Point mutations in a nanobody against a Bacillus nucleotidyltransferase domain-containing protein

The target was a nucleotidyltransferase domain-containing protein from Bacillus, or possibly one domain of it.

Target sequence: MRFSPEAAALLFINRYFPECAAAFLAGSTVRGDHTSASDLDIVIIGAEEPVDRRRCFIKYEWPIEVFLYSKDSFQVFFDSDCMLGIPYLPRMCAEGIILKDMDGTARKIKVEAKQRLAEGPPPWTQSQTDNARYLITELLDDLEGSEDVAENLFTAGQLADILHEFILRTNRQWTGFGKWTIRSLRRFDEKTAAEFTEAFQHFYQSGKKEKLTSFTESIIEPWGGKLFEGYKS

Starting nanobody, numbered sequentially rather than by an antibody scheme: QVQLAESGGGLVQPGGSLRLSCSASGGNFNFYEMGWYRQAPGKQRELVASIYSHLLEFTNYADSVKGRFTISRDNVEKRVYLEMNNLKPEDTAVYYCNAKNRFILYWGQGTQVTVSS

The predicted pose of the binder on its target:
């Protein structure tokens, strides 16, 4: 029987990264929903800028994914995540278990990460909201104006990404990427996530556009609806 | 992979203006978040401004430069700019350009900006 996630992560950092200043164990193993196929996600902060920022290992019968930073570069990536509204690093540190903390760095990061996640992302400006309305309008027009099935699959894909971002950012909520697209919507509002899923699933299964178009228009309407005439950037 | 070269630094009087430029070569410029950071002697390097412009444009400014500095980028010429107006002595620092994505961070060599009467 292999070591527990925390025990394996501690053995790993003590053996292979003994001089790191701070380390966190993150991901599904910390949330308690890991499987036999799950990775250990380990954030490591050292004194020097790493040559490789991401490294993968198989040790102690665990797949281990390591995210490497200096104190300086950690802050650059942390701030970038917050600006973009996709909080990979803040979430890993806020939810993670501190494995090592030589000088209080890990504790300070965890406190900051929890505070920033609770505050939400920076509010969108009117210009950012209008830019998103314009892009959504272009995608709706492309979808409506094309009968090319292959083109419309990718148009709908782009729409899913920007629409999820619009929903969350106009409500001061953190966004996601990949599987975290829908996970972020669910954290915000389960009903909205279900309607989103139904709208796109209906389109992908049937090719019929009305449900997707109607849903999209209902999302942007409180913000002024479709935007083309008078748009400038 | 990506190489960054800053230019436009120099000596300027308080209240003056400078325009910094950073050229990038290598990699796909359009996918990088570009930024300007500065470091004064004895201080940590700090954000001045950053910009990401793939589908939507996102910008971020340090509170100390809001309203005075403007970041912009030219994806065709692979350049990022920092327009600095109403310069103050506390803006004196080495200014660094950077380029990053989720995994990679590149820094330029830096350019000195000195604001002195």
């Amino acid at each position: 029987m292999r070591f527990s996630p925390e025990a394996a992560a501690l053995l790993f950092i003590n053996r292979y990264f003994p001089e790191c200043a701070a380390a966190f164990l993150a991901g599904s193993t910390v949330r308690g929903d890991h499987t036999s196929a799950s990775d250990l996600d380990i954030v490591i902060i050292g004194a020097e800028e790493p040559v490789d920022r991401r490294r993968c290992f198989i040790k102690y019968e665990w797949p281990i994914e390591v995210f490497l930073y200096s104190k300086d570069s950690f802050q650059v990536f942390f701030d970038s995540d917050c600006m973009l509204g996709i909080p990979y690093l803040p979430r890993m540190c806020a939810e993670g278990i501190i494995l090592k903390d030589m000088d209080g760095t890990a504790r300070k990061i965890k406190v900051e990460a929890k505070q920033r996640l609770a505050e939400g992302p920076p509010p969108w400006t009117q210009s950012q909201t209008d830019n998103a309305r314009y892009l959504i309008t272009e995608l709706l027009d492309d979808l409506e104006g094309s009968e090319d099935v292959a083109e419309n699959l990718f148009t709908a894909g782009q729409l899913a990404d920007i629409l999820h971002e619009f929903i969350l950012r106009t409500n001061r909520q953190w966004t996601g990427f990949g599987k975290w697209t829908i996970r972020s919507l669910r954290r915000f509002d389960e009903k909205t996530a279900a309607e989103f899923t139904e709208a796109f699933q209906h389109f992908y299964q049937s090719g019929k556009k009305e449900k997707l178009t109607s849903f999209t228009e209902s999302i942007i309407e409180p913000w002024g609806g479709k935007l083309f005439e008078g748009y400038k950037s | 992979q990506v190489q960054l070269a800053e230019s436009g630094g120099g000596l300027v009087q308080p209240g003056g203006s400078l325009r910094l430029s950073c050229s990038a070569s290598g990699g796909n410029f359009n996918f990088y978040e570009m930024g300007w950071y500065r470091q004064a002697p004895g201080k940590q390097r700090e954000l001045v401004a950053s910009i990401y412009s793939h589908l939507l444009e996102f910008t971020n400014y340090a509170d100390s430069v809001k309203g005075r500095f403007t970041i912009s980028r030219d994806n065709v010429e692979k350049r990022v700019y920092l327009e600095m107006n109403n310069l103050k002595p506390e803006d004196t620092a080495v200014y660094y350009c950077n380029a990053k994505n989720r995994f990679i961070l590149y820094w330029g060599q830096g350019t000195q900006v000195t604001v002195s009467s």

All the structures and binding outcomes here were predicted by computation, and none was measured.

1. The first mutant carried Phe103→Leu in the binder's CDR3, where the phenylalanine lay against target Arg54 and made a backbone hydrogen bond to Arg53. The predicted outcome for engagement of the target was essentially no change. Leucine kept both interactions, so the ring seemed dispensable at this stage. The starting design remained the running best.

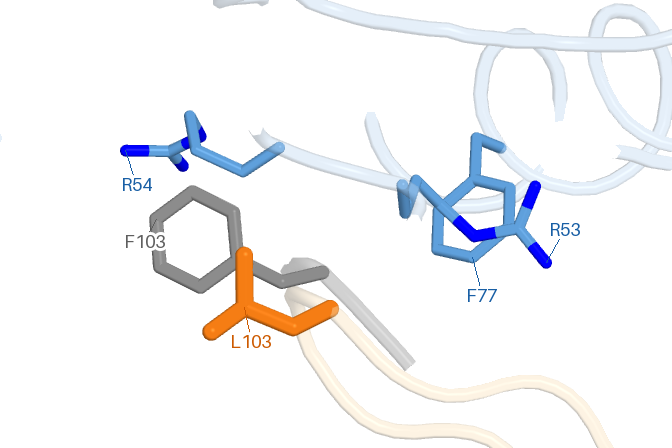
Phe103→Leu beside target Arg53, Arg54 and Phe77, with the old side chain in gray, the new one in orange and target residues in blue. Throughout, dashed lines are the polar contacts of just the one model drawn; the text goes by what most predictions agree on, which may be fewer bonds.

2. Leu56→Ile changed a CDR2 residue that sat among target Trp124, Asn131, Ala132, Leu135 and Ile162. This mutant's modelled association with the target was favored over the running best, and Ile56 was carried forward. Isoleucine touched Trp124 and Gln128, so a wider reach did not explain the gain. Its branch lies closer to the backbone, which may have suited the loop's shape.

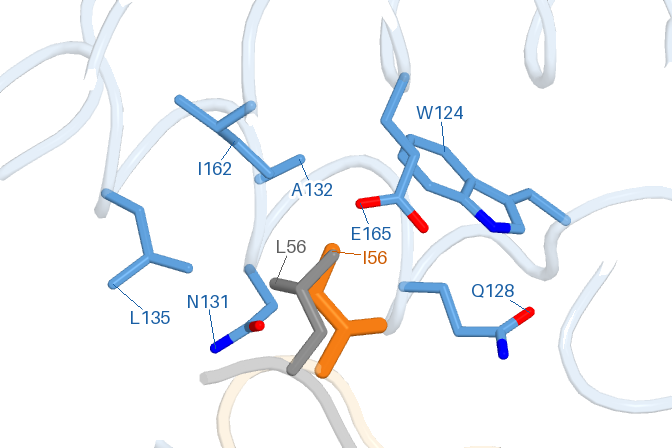
Leu56→Ile with target residues including Trp124, Gln128, Asn131 and Ala132.

3. Leu105→Trp replaced a CDR3 leucine resting on Ser73, Val76 and Phe77 of a target helix. Compared with the running best, the mutant showed a large loss of predicted affinity. It could not be placed on the target with confidence, so there were no reliable contacts to read. The indole was plausibly too bulky for the space.

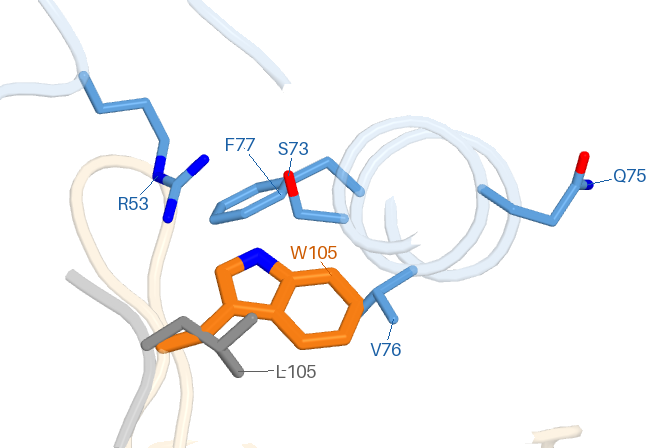
Leu105→Trp, laid onto the earlier design's pose, near target Ser73, Val76 and Phe77.

4. Leu105→Pro exchanged the same leucine, next to target Val76 and Phe77, for a cyclic residue. The mutation was predicted to hinder binding severely, and no dependable binding geometry emerged. Proline has a shorter reach, restricts the backbone and lacks an amide hydrogen, so it may have cost both hydrophobic contact and the shape of CDR3.

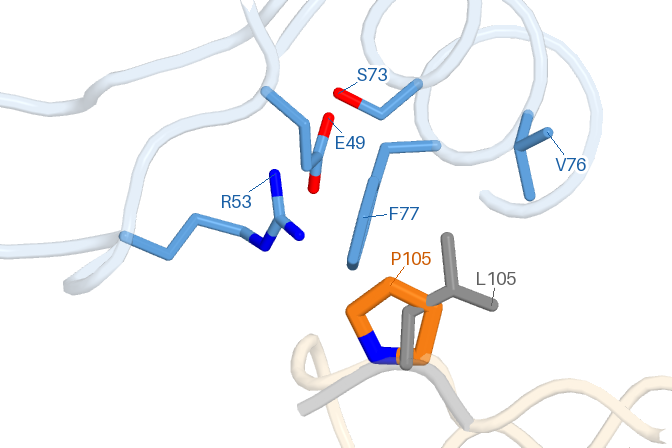
Leu105→Pro, laid onto the earlier design's pose, near target Ser73, Val76 and Phe77.

5. In CDR2, Phe58→Ile swapped a ring that leaned on target Met83 and Leu84 for a branched aliphatic group. The modelled complex seemed more loosely bound. Ile58 only grazed target Gln128 and Glu165, and the losses elsewhere included the backbone hydrogen bond from binder Glu57 to Gln128. Binder Ile56 picked up target Asn131 and Ala132, and binder Phe103 reached target Phe67, but these apparently did not make up for the ring.

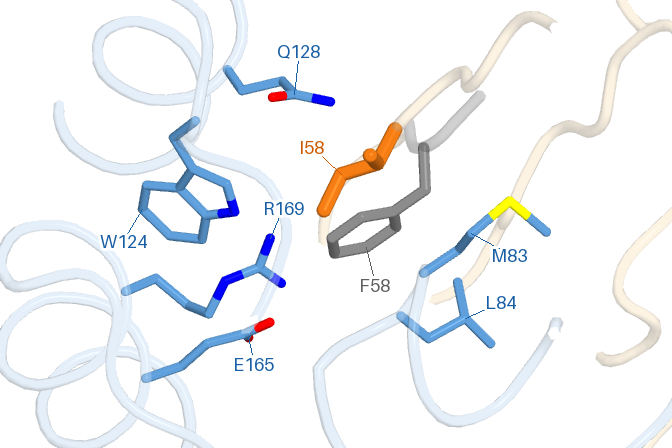
Phe58→Ile with target residues including Met83, Leu84, Gln128 and Glu165.

6. Leu105→Asp put a carboxylate where the binder's leucine had covered target Ser73, Val76 and Phe77. The computed interaction was badly undermined, leaving no trustworthy placement of the binder. Burying a charge against valine and phenylalanine means stripping off its water with little in return, which was a likely cause.

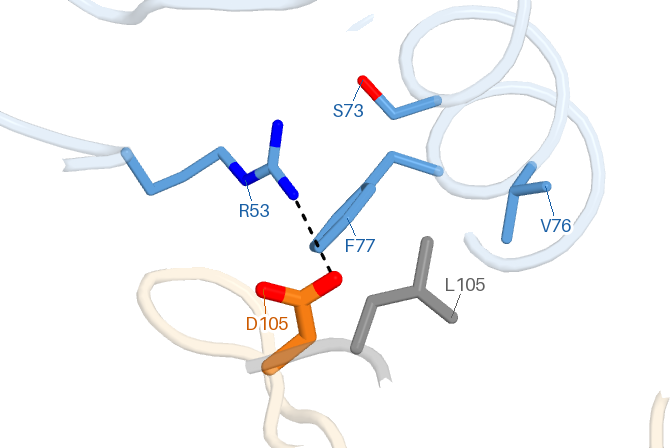
Leu105→Asp with target Arg53, Ser73, Val76 and Phe77.

7. Tyr32→Asn altered a CDR1 residue that had no consistent contact with the target. The predicted outcome was a large improvement, and this mutant, with Asn32 and Ile56, became the running best. The asparagine made no consistent contact either. Elsewhere, binder Tyr52 gained target Met83 and binder Leu55 gained target Asp161 and Ile162, while binder Glu33 left Met83 and binder Glu57 lost its backbone hydrogen bond to target Gln128. The effect was probably indirect, with the smaller residue letting CDR2 settle differently.

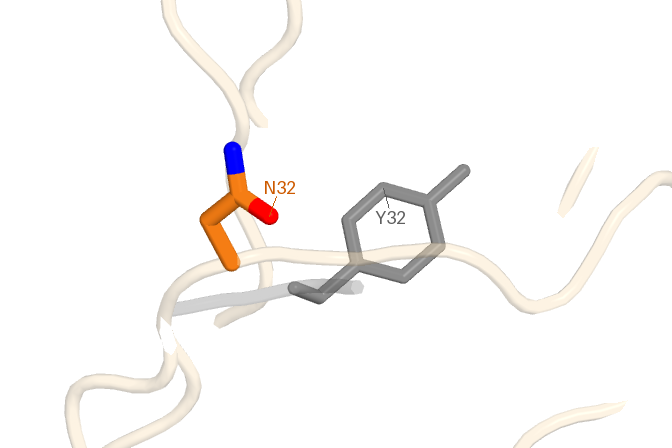
Tyr32→Asn, with no target residue close enough to be drawn.

8. Ile104→Glu introduced a charge at a CDR3 position that only brushed target Phe77. The modelled association was about on par with the running best, which was kept. Glutamate brushed Phe77 just as lightly. This side chain probably faced mostly solvent, which would explain why an acid was tolerated here but not next door at position 105.

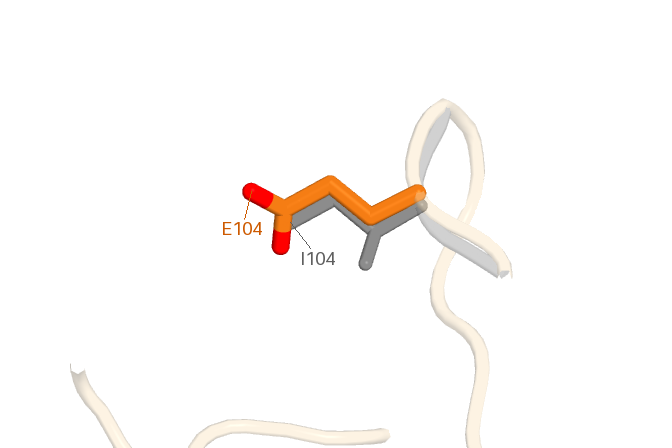
Ile104→Glu, with no target residue close enough to be drawn.

9. Glu33→Lys reversed the charge of a CDR1 residue that hydrogen-bonded to target Ser80. Against the running best, the mutant showed a large drop in predicted affinity. Lysine merely skimmed target Val76 and Ser80. Binder Tyr52 gained contact with Ser80, but binder Lys100 and Phe103 lost target Val76 and Phe67, respectively. A long, positive side chain may have crowded or repelled Lys100, which used the same stretch of target helix.

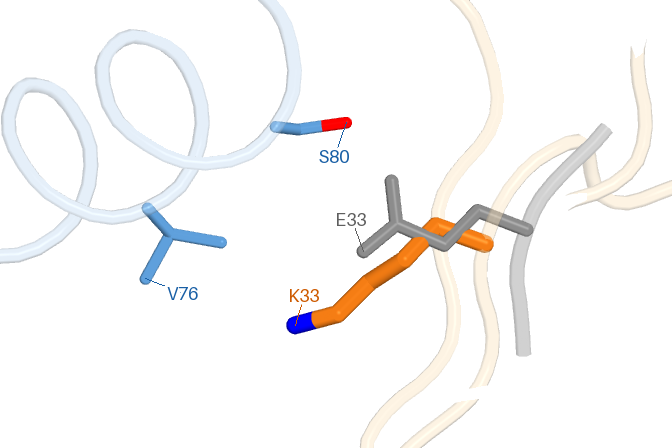
Glu33→Lys with target Val76 and Ser80.

10. Tyr52→Trp enlarged a CDR2 aromatic that lay across target Met83 and Leu84. The mutation was predicted to hinder binding greatly. Tryptophan held on to Leu84 but not Met83, and binder Leu55 came away from target Glu165. The larger ring system probably could not sit as tyrosine had and shifted the loop.

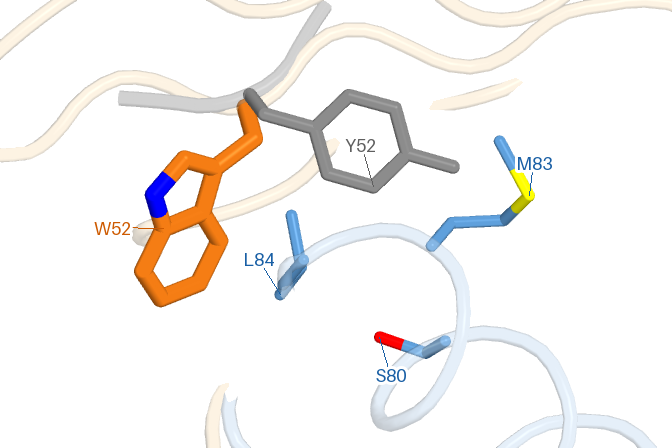
Tyr52→Trp with target Ser80, Met83 and Leu84.

11. Leu105→Ala trimmed the CDR3 leucine, by then in contact with target Val76 and Phe77, to a methyl group. The computed complex seemed far more loosely bound, with no convincing docked arrangement. Alanine adds neither bulk nor charge, so simply losing leucine's hydrophobic fit seemed enough to do the damage. That reading also fitted the tryptophan, proline and aspartate mutants.

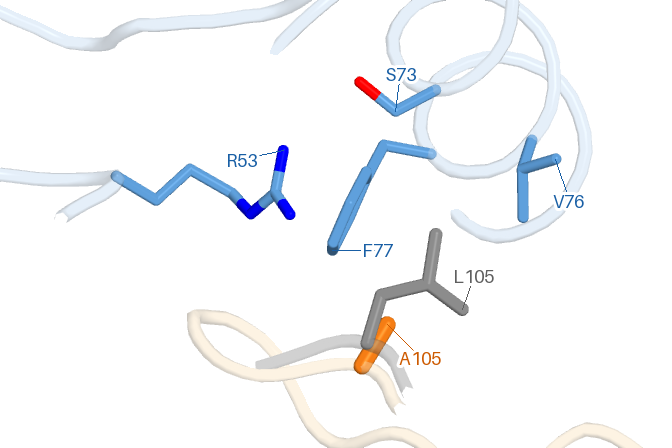
Leu105→Ala, laid onto the earlier design's pose, near target Ser73, Val76 and Phe77.

12. Asn101→Leu made a polar CDR3 residue hydrophobic, at a position with only glancing contact to target Phe77. The predicted interaction was heavily undermined. Leucine found no lasting partner, and its binder neighbors Lys100 and Arg102 lost target Val76 and Tyr88, respectively. Asparagine often shapes loops through local hydrogen bonds, and it may have been positioning those neighbors.

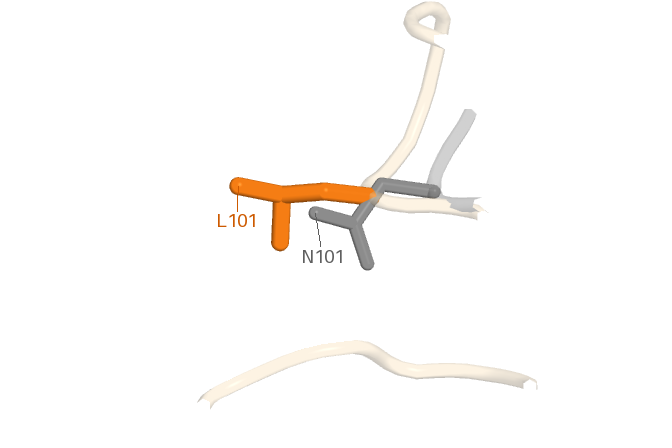
Asn101→Leu, with no target residue close enough to be drawn.

13. Arg102→Leu replaced the CDR3 arginine that rested against target Tyr88. The outcome for modelled engagement was a large loss. Leucine still touched Tyr88, and the only contact lost elsewhere was between binder Lys100 and target Val76, so the contacts explained little. One possibility was a cation–π attraction to the tyrosine, which leucine cannot supply.

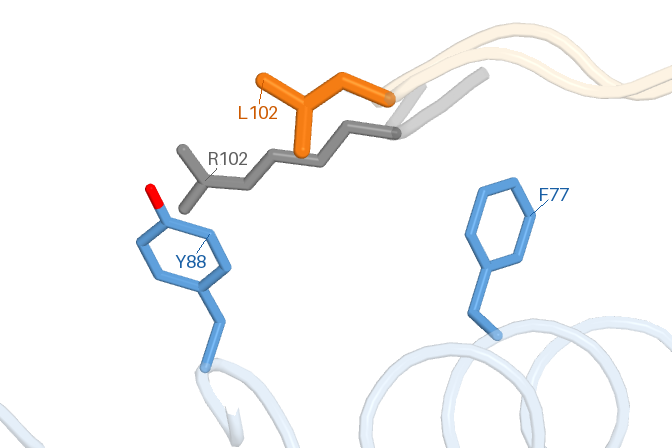
Arg102→Leu with target Phe77 and Tyr88.

14. Leu55→Phe placed a ring in CDR2 where leucine nestled against target Asp161, Ile162 and Glu165. The predicted association was strongly disfavored relative to the running best. Phenylalanine kept Ile162 and reached target Leu135 but left both acidic residues, and binder Glu57 lost a backbone hydrogen bond to target Asn131. The rigid ring probably needed a different orientation and pulled the loop with it.

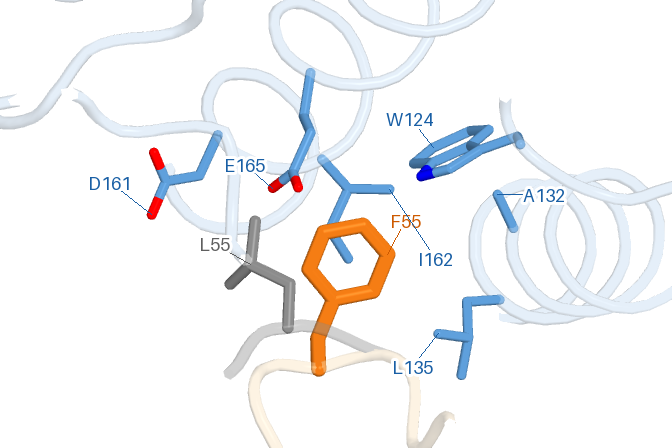
Leu55→Phe with target residues including Leu135, Asp161, Ile162 and Glu165.

15. Glu33→Gln neutralized the CDR1 glutamate that hydrogen-bonded to target Ser80, while keeping its size. Compared with the running best, the mutant showed a gain in predicted affinity, and Gln33 was carried forward with Asn32 and Ile56. Glutamine touched Ser80 only lightly, binder Tyr52 gained contact with that serine, and binder Lys100 left target Val76. These shifts had also occurred with lysine at position 33, so they did not explain the opposite outcomes. A neutral amide may simply have been cheaper to bury than either charge.

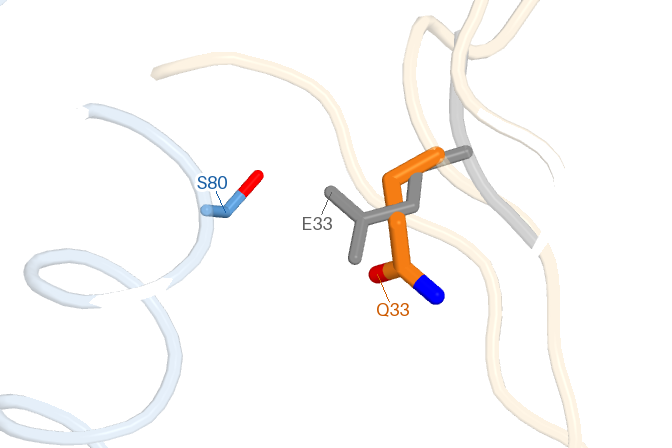
Glu33→Gln with target Ser80.

16. Phe103→Met returned to the CDR3 phenylalanine, which now lay against target Arg54 and Phe67. The mutation was predicted to hinder binding. Methionine kept Arg54 and made a backbone hydrogen bond to target Arg53, but missed Phe67. Binder Phe58 gained target Leu84, while binder Leu55 lost target Glu165. Leucine had been tolerated here before the Phe67 contact appeared, so the ring may have mattered only once it had an aromatic partner.

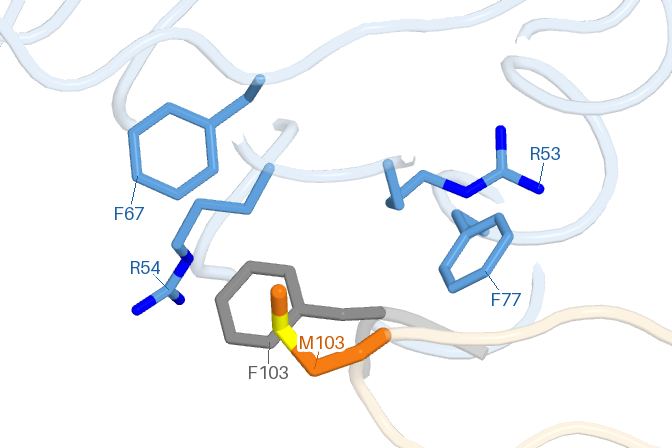
Phe103→Met with target Arg53, Arg54, Phe67 and Phe77.

17. Phe58→Met substituted a flexible chain for the CDR2 ring that now spanned target Met83 and Gln128. The modelled complex seemed much more loosely bound. Methionine retained only Gln128. As isoleucine had also lost Met83, a broad, flat ring was probably needed to bridge these parts of the target.

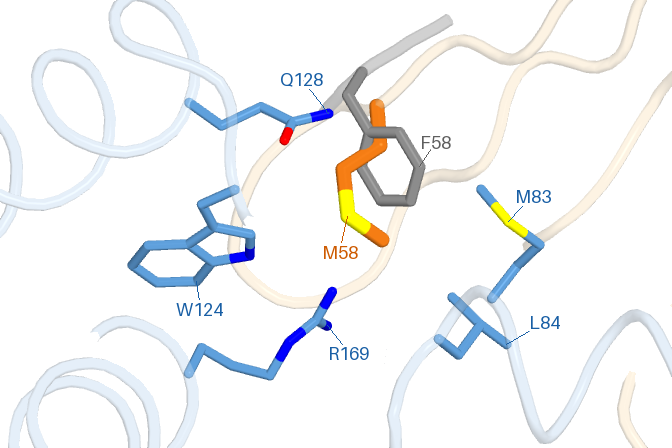
Phe58→Met with target residues including Met83, Leu84 and Gln128.

The best design overall was mutant 15, which combined Tyr32→Asn, Glu33→Gln and Leu56→Ile. It was predicted to bind far better than the starting nanobody, and its interface was modelled with confidence.

Final sequence: QVQLAESGGGLVQPGGSLRLSCSASGGNFNFNQMGWYRQAPGKQRELVASIYSHLIEFTNYADSVKGRFTISRDNVEKRVYLEMNNLKPEDTAVYYCNAKNRFILYWGQGTQVTVSS

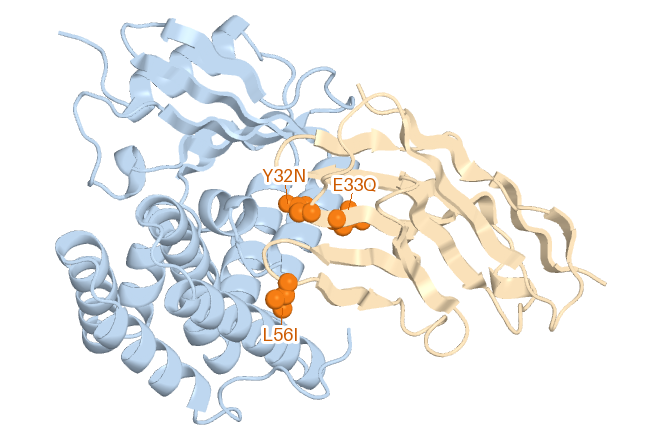
The whole final complex, with the target in pale blue, the binder in pale orange and binder Asn32, Gln33 and Ile56 as orange spheres.

On the CDR3 side, the predictions favored leucine at binder position 105, against target Ser73, Val76 and Phe77, and every replacement tried there fared far worse. They also favored arginine at 102 on target Tyr88, asparagine at 101 as a likely loop support and, in the later design, phenylalanine at 103 on target Arg54 and Phe67. Binder Lys100 touched target Phe77 and hydrogen-bonded to Ser80, but it was never varied.

In CDR2, the predictions favored single aromatic rings, Tyr52 and Phe58, around target Met83. They favored branched aliphatic residues between these, with binder Leu55 on target Asp161, Ile162 and Glu165, and binder Ile56 ending up on target Trp124, Gln128, Asn131 and Ala132. In CDR1 they preferred neutral amides at 32 and 33, with Asn32 reaching target Leu84 in the final model. The binder changes to avoid, by these predictions, were extra bulk at 52, 55 or 105, a small, cyclic or acidic residue at 105, lysine at 33, loss of the ring at 58, and leucine in place of the polar residues at 101 and 102.